Researcher: This site asks a binder to satisfy charged side chains and backbone polar groups while covering the hydrophobic patches between them. The target is an HTH marR-type domain-containing protein from Hyphomicrobiales, and the binder is a nanobody, numbered sequentially rather than by an antibody scheme.

Target: MIELLFFAYRDFVADPDRILAEYGFGRAHHRVLHFVDRHPGLTIAELLDILRITKQSLNRVLKELIEQGYIAQRTGTSDRRHRLLTCTPKGRQLAQRLAGVQGRRVRRALAEMGPSLREPASRFLLAMIEPEERAAVSRLIAGGEPTAEIPAGNGACP

Starting binder: QVQLVESGGGSVQAGGSLRLSCAASGNTLSLYSMGWFRQGPGKEREGVASIRLWNGYTYYTDSVKGRFTISQDNAKNTIYLQMNSLKPEDTAMYFCAGRTKSSIDPLDLSDFVYWGRGTQVTVSS

A model of the two together, with the target as the first chain:
């Protein structure tokens, strides 16, 4: 199981790495793009909570993504001190391309397992997460905007 | 399949305090945010405060900052609104609301899909 997780992760991230190389981006750029595209209106503090990286590392990646036109930052209407993050159309296009290549791998693997194993596979992944974080992670995942790989619930897909 | 039930409304003199509660039941893990909206006499419904349930981050409209505090008790699927230093202009029907998706504006009325029936708050001078 330990080594299976290693090899599965290796191949899971290799797919988007090839796309990211075209842009001079790395996995940190990918993760930021992914979550901002999924969750319009995230703050920097919330991204730090999700990614669990240093503020300095996030600021460097975010500066590059904003300067190159992938992410926009705006002041919150409720609290002008909050900086709210969204993807630009350019950023959304790249984020959805990256999610698309990973989604195809997940769909292929699930198809090989058969429909009865989809729910057990999801339970296994959730069980790998710290017990005290599971509710928060589940709410975060369910609240995201639909992507090519993470379909929305009924009526949420454009 | 989420039901929201408010409690804690009432009448109070200006400068007083009230604590509102909203208990959620049903498919509560589908909720991304919960919040409080209010509608005063002859006014449109407006956002007061909201909380993102996954991380506890809070948002307030300007007119209540420093006076109102939203909080959550995840074990009870309940949010609270502690209202201090109440003013006559705070008189309104207060509604609990919930939404299932993230949104750029945490107090945008149009994004909330579950609504309680409301609880009246009356602040006399």
């Amino acid at each position: 199981m330990i080594e299976l997780l290693f090899f599965a992760y290796r191949d899971f991230v290799a797919d988007p790495d090839r796309i990211l190389a075209e842009y001079g981006f790395g996995r940190a750029h990918h993760r930021v793009l992914h979550f901002v595209d999924r969750h319009p209106g995230l703050t920097i503090a919330e991204l730090l909570d999700i990614l669990r990286i240093t503020k300095q590392s996030l600021n460097r990646v975010l500066k590059e993504l904003i300067e190159q036109g992938y992410i926009a930052q705006r002041t919150g209407t409720s609290d002008r001190r909050h900086r709210l993050l969204t993807c630009t159309p350019k950023g959304r296009q790249l984020a959805q391309r990256l999610a698309g290549v990973q989604g195809r791998r997940v769909r292929r693997a699930l198809a090989e397992m058969g429909p009865s194993l989809r729910e057990p596979a999801s339970r296994f992944l959730l069980a790998m997460i710290e017990p005290e974080e599971r509710a928060a992670v589940s709410r975060l995942i369910a609240g995201g905007e639909p992507t090519a790989e993470i379909p929305a619930g009924n009526g949420a897909c454009p | 399949q989420v039901q929201l039930v408010e409690s804690g409304g009432g009448s109070v003199q200006a400068g007083g305090s009230l604590r509102l509660s909203c208990a959620a039941s049903g498919n509560t893990l589908s909720l991304y945010s919960m919040g409080w909206f209010r509608q005063g006499p002859g006014k449109e419904r407006e956002g007061v405060a909201s909380i993102r349930l996954w991380n506890g981050y809070t948002y307030y409209t300007d007119s209540v900052k420093g006076r109102f505090t939203i909080s959550q008790d995840n074990a009870k699927n309940t949010i609270y609104l502690q209202m201090n230093s109440l003013k006559p202009e705070d008189t309104a029907m207060y509604f609990c609301a919930g939404r299932t998706k993230s949104s750029i504006d945490p107090l945008d009325l149009s994004d909330f899909v579950y609504w309680g029936r409301g609880t009246q708050v009356t602040v006399s001078s």

Modeller: The complexes are computer models, so every structure and binding outcome is predicted, not measured.

Researcher: In the binder's CDR3, T100 grazes target A142 and G143, while K101 hydrogen-bonds to the A142 backbone and rests against G143. Is T100S+K101R better, worse or equivalent?

Modeller: Equivalent in the predictions, so the starting design stays. S100 still grazes the same pair, and R101 trades the hydrogen bond for contact with target P146, perhaps an even exchange.

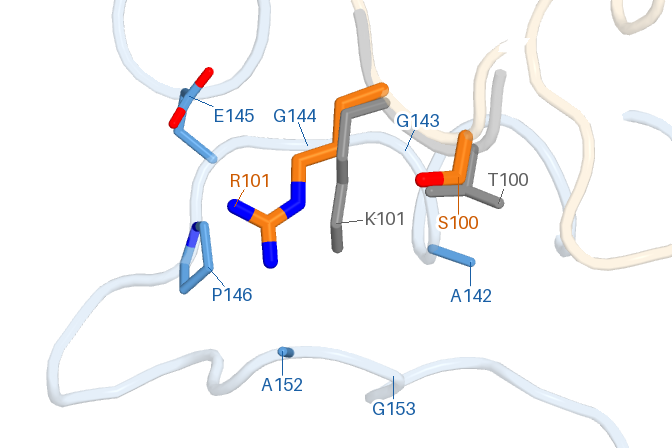
T100S+K101R near target A142, G143 and P146, with old side chains gray, new ones orange and target residues blue. Only one of the repeated predictions is pictured each time, with dashes for its possible hydrogen bonds; some don't hold up in repeat predictions, and the text doesn't count them.

Researcher: CDR3's P106 just brushes target S78. Does P106W gain affinity?

Modeller: Yes, predicted affinity improves, and the mutation is kept. Tryptophan lightly touches target G41, T43, E46 and L84, and binder K101 gains a hydrogen bond to the target's G144 backbone. Broader coverage may help.

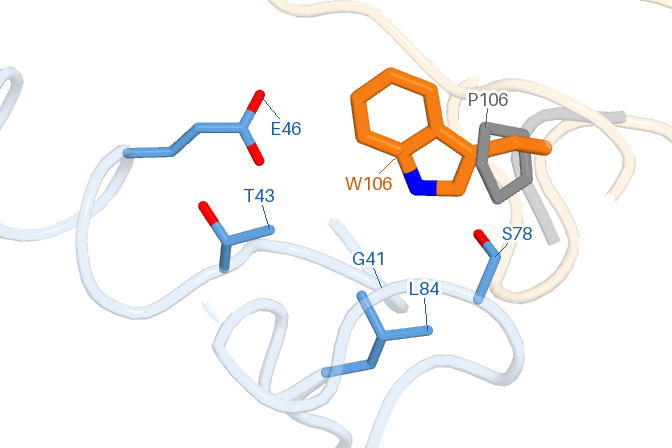
P106W with target G41, T43, E46, S78 and L84.

Researcher: Binder K101 now bonds to the backbones of target A142 and G144. Is K101R alone tolerated?

Modeller: Yes, with predicted affinity unchanged, so lysine stays. Arginine loses both bonds but lies against target P146, which may compensate.

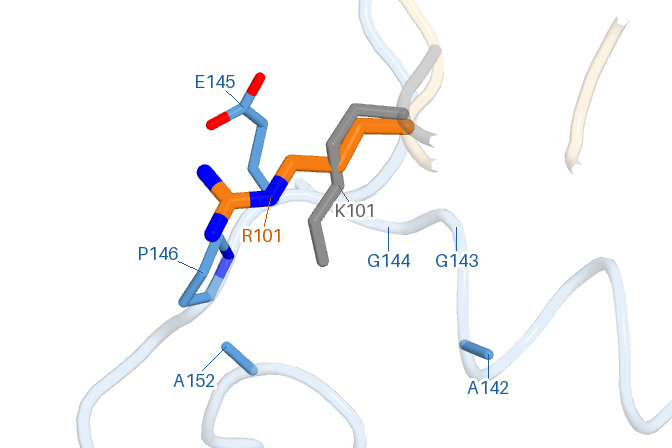
K101R with target A142, G144 and P146.

Researcher: CDR3's I104 sits against target P40, R74 and T86. Gain, loss or no change from I104M?

Modeller: A predicted gain, making this the best design so far. Methionine keeps those contacts and adds target L84 and L85, probably because its longer, unbranched chain reaches further along the strand.

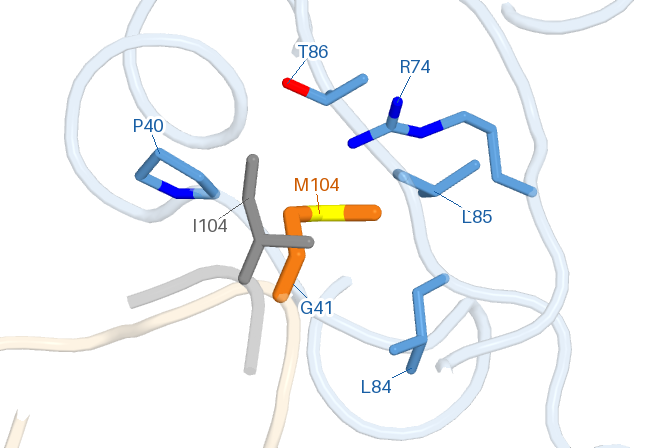
I104M with target P40, R74, L84, L85 and T86.

Researcher: CDR2's R52 forms a salt bridge with target E46 and a hydrogen bond to the target's G41 backbone. How does R52Y compare?

Modeller: It is predicted to bind far worse and is dropped. The model gives no reliable pose, so contacts cannot explain why. A rigid ring may simply not fit.

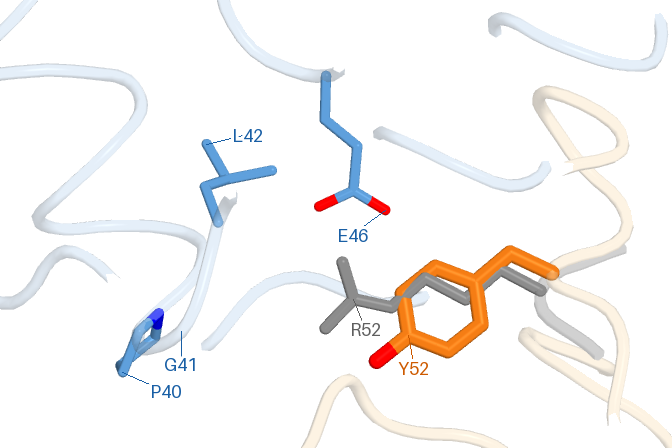
R52Y with target G41 and E46.

Researcher: Does R52K, replacing the same salt-bridging arginine, raise affinity?

Modeller: No, computed affinity is about the same, and arginine stays. Lysine loses the bond to target G41 but keeps the E46 salt bridge, and its flexible chain presumably fits.

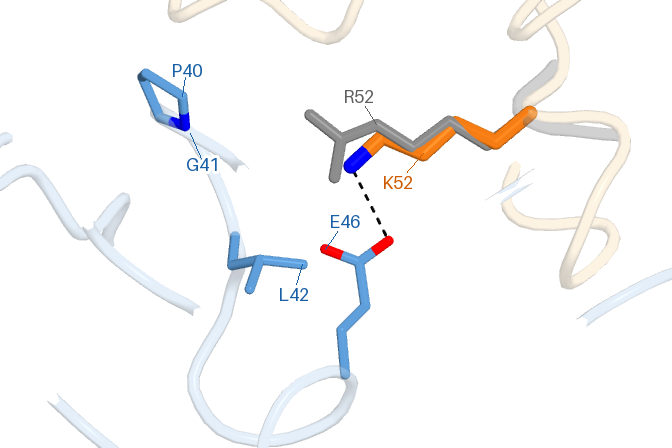
R52K with target G41 and E46.

Researcher: Is R52T tolerated, removing the charge that pairs with target E46?

Modeller: Yes, predicted affinity holds, though the candidate is not adopted. Threonine scarcely reaches E46, while binder Y59 gains a hydrogen bond to it. The salt bridge appears dispensable, possibly because neighbours compensate.

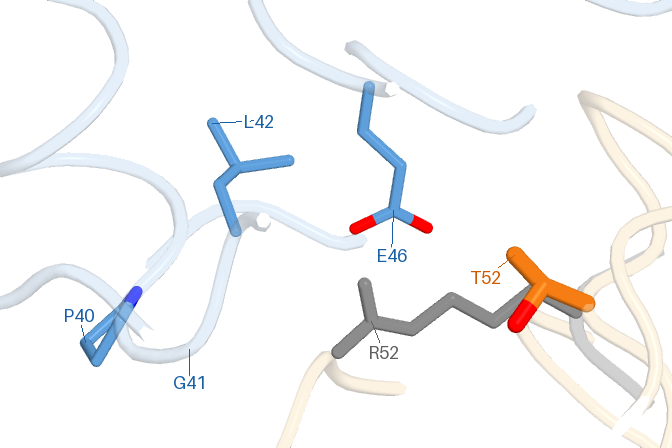
R52T with target G41 and E46.

Researcher: In CDR2, L53 leans on target R139, and W54 spans target E46, I50, A136, R139 and L140. Gain, loss or no change from L53T+W54M?

Modeller: A predicted loss, so neither is kept. T53 still meets R139, but M54 retains only A136 and L140. Losing the ring that bridges two helices is a plausible cause, though this pair cannot separate the effects.

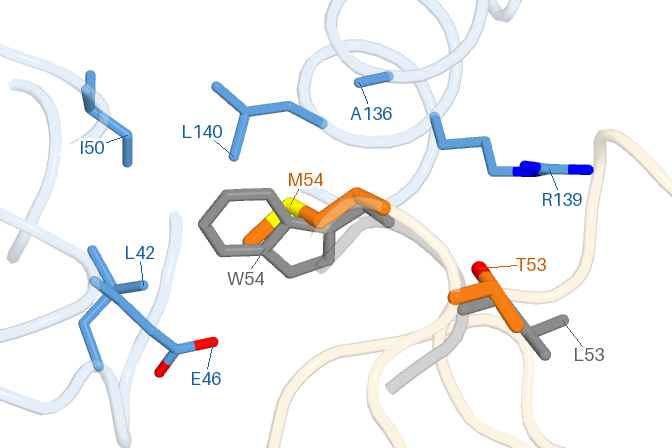
L53T+W54M with target E46, I50, A136, R139 and L140.

Researcher: CDR2's N55 hydrogen-bonds to target E46, and binder K101 still holds the target backbone at A142 and G144. Is N55S+K101R better, worse or equivalent?

Modeller: Better, by prediction, and both carry forward. S55 keeps the hydrogen bond and also nestles against E46, R101 shifts to target P146, and binder W54 adds target L42. K101R was neutral earlier, so the smaller serine may be responsible, but it is not tested alone.

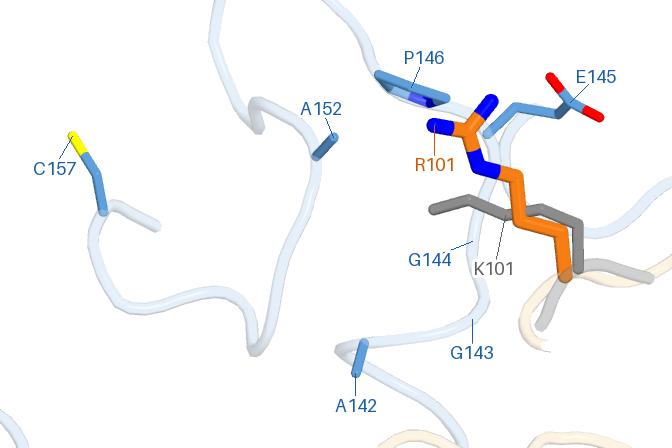
K101R with target A142, G144 and P146.

Researcher: CDR1's Y32 hydrogen-bonds to target H39 and covers target L140 and G143. Does Y32R improve affinity?

Modeller: No, predicted affinity falls sharply, and tyrosine stays. Arginine keeps the H39 bond but leaves L140, and binder S102 loses its backbone bond to G143. A charged chain probably substitutes poorly for a ring against leucine.

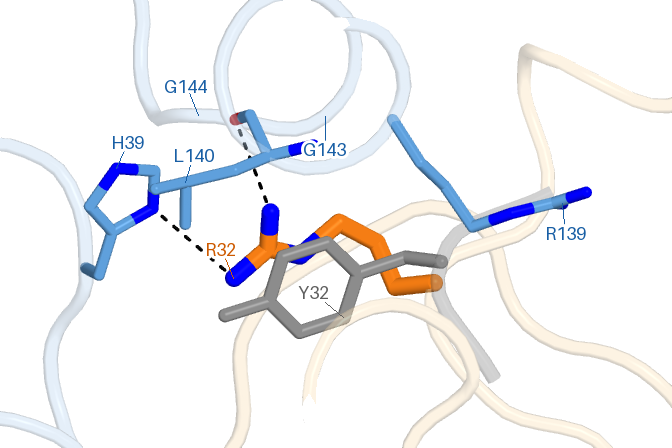
Y32R with target H39, L140 and G143.

Researcher: CDR3's S102 touches target H39 and bonds backbone to backbone with target G143. Is S102E tolerated?

Modeller: No, modelled binding is much weaker, so serine stays. Glutamate contacts target H39 and P40, but the backbone bond disappears. A larger side chain may displace the loop, with charge perhaps adding to the cost.

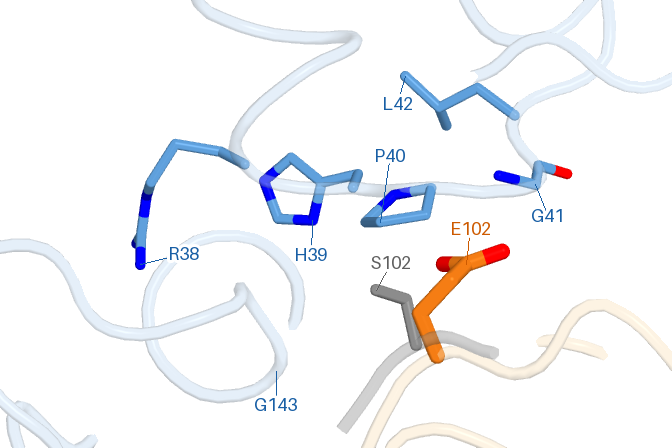
S102E with target H39, P40 and G143.

Researcher: CDR2's Y59 now hydrogen-bonds to target S78, and CDR3's S103 skims target P40 and G41. Gain, loss or no change from Y59F+S103M?

Modeller: No predicted change, and neither is kept. Lacking the hydroxyl, F59 gives up S78 and rests on target H82, which may offset the loss. M103 remains peripheral.

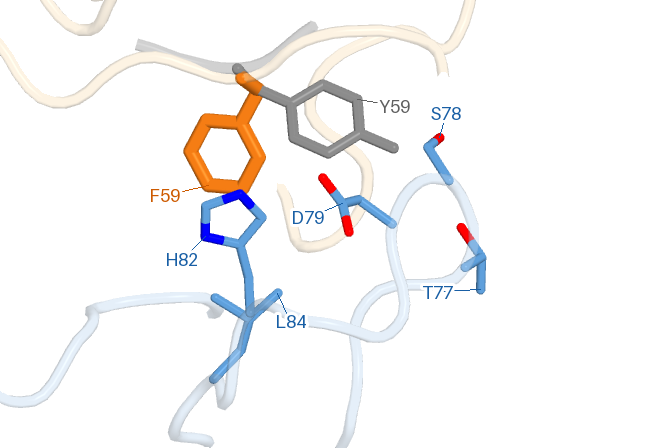
Y59F with target S78 and H82.

Researcher: CDR1's L29 lies against target A135 and R139, while binder T100 grazes target A142 and G143. How does L29E+T100R rate?

Modeller: As an equivalent binder in the predictions, so the best design so far stands. E29 only brushes target R139 and A142, and R100 engages no more than threonine did. Neither position seems to contribute much.

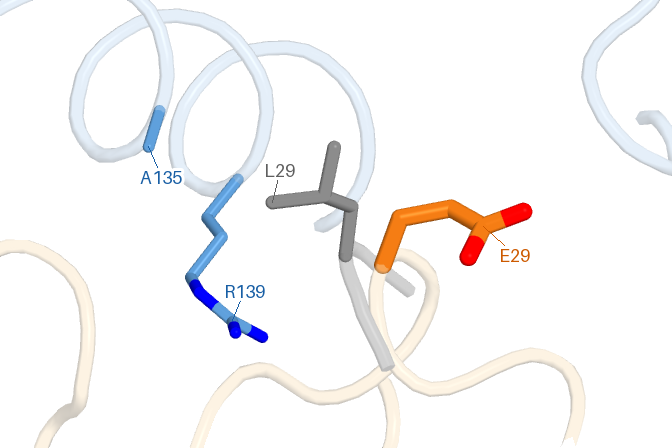
L29E with target A135 and R139.

Researcher: Binder M104 contacts target P40, R74, L84 and T86, with binder T100 still at the margin. Does T100S+M104F gain affinity?

Modeller: No, it reduces predicted affinity and is set aside. F104 keeps those partners and adds target G41, while S100 stays marginal, so the contacts offer little explanation. The ring may fit less well than flexible methionine, but it is not tested alone.

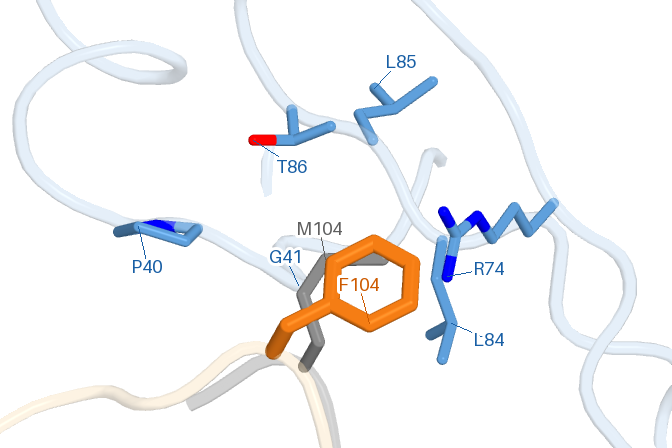
M104F with target P40, G41, R74, L84 and T86.

Researcher: Is L29I tolerated where the binder's leucine meets target A135 and R139?

Modeller: Yes, with expected affinity unchanged, so leucine stays. Isoleucine keeps both contacts, consistent with its similar size and hydrophobicity.

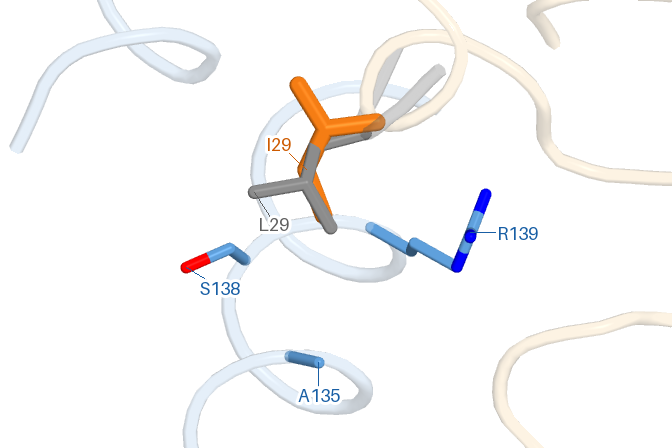
L29I with target A135 and R139.

Researcher: Binder W54 now covers target L42, E46, I50, A136, R139 and L140. Gain, loss or no change from W54I?

Modeller: A predicted loss, so tryptophan stays. Isoleucine reaches only R139 and L140. This single mutation supports the idea that the broad ring is needed to span both helices.

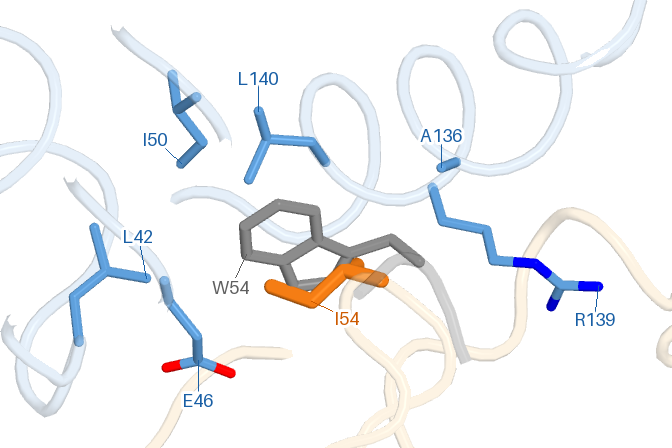
W54I with target L42, E46, I50, A136, R139 and L140.

Researcher: Back to binder S102, beside target H39 and backbone-bonded to target G143. Is S102Y better, worse or equivalent?

Modeller: Far worse in the predictions, and it is discarded. Tyrosine keeps both interactions, adds contact with target P40, G41 and L42, and hydrogen-bonds to target E46 and the L42 backbone. Those contacts do not explain the loss. Since glutamate also fares badly, the position may have room for only a small residue.

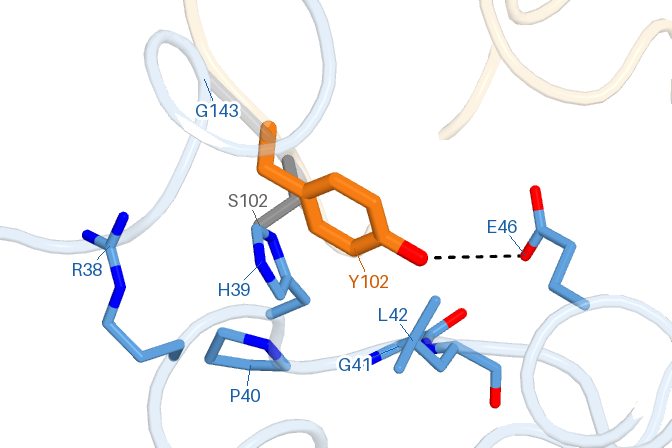
S102Y with target H39, P40, L42, E46 and G143.

Researcher: Which design is best overall?

Modeller: The one carrying N55S+K101R+I104M+P106W. It is predicted to bind far better than the start, with moderate confidence in its modelled interface.

Final binder: QVQLVESGGGSVQAGGSLRLSCAASGNTLSLYSMGWFRQGPGKEREGVASIRLWSGYTYYTDSVKGRFTISQDNAKNTIYLQMNSLKPEDTAMYFCAGRTRSSMDWLDLSDFVYWGRGTQVTVSS

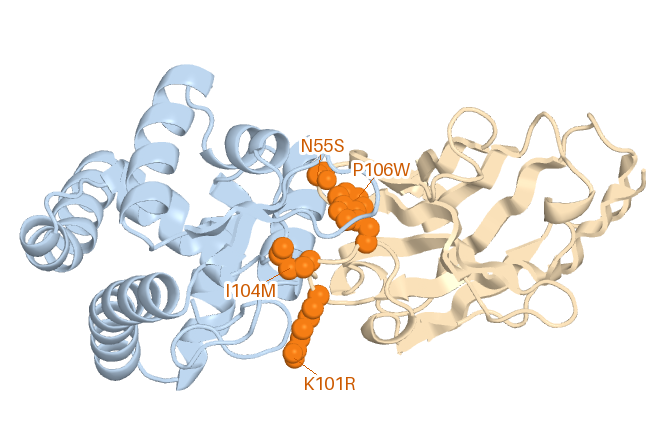
The final complex, with the target pale blue, the binder pale orange and side chains that differ from the start as orange spheres.

Researcher: What does this target want from a binder?

Modeller: The predictions favor aromatic rings at binder Y32 and W54 around target L140, a flexible methionine at 104 against the target's strands, and tryptophan at 106. They also favor a small residue at binder 102, whose backbone pairs with target G143, and probably serine at 55 beside target E46. Binder position 52 accepts arginine, lysine or threonine, while 29, 100 and 101 appear permissive. They argue against tyrosine at 52, arginine at 32, smaller side chains at 54, bulk at 102 and possibly phenylalanine at 104, even where a substitution adds contacts.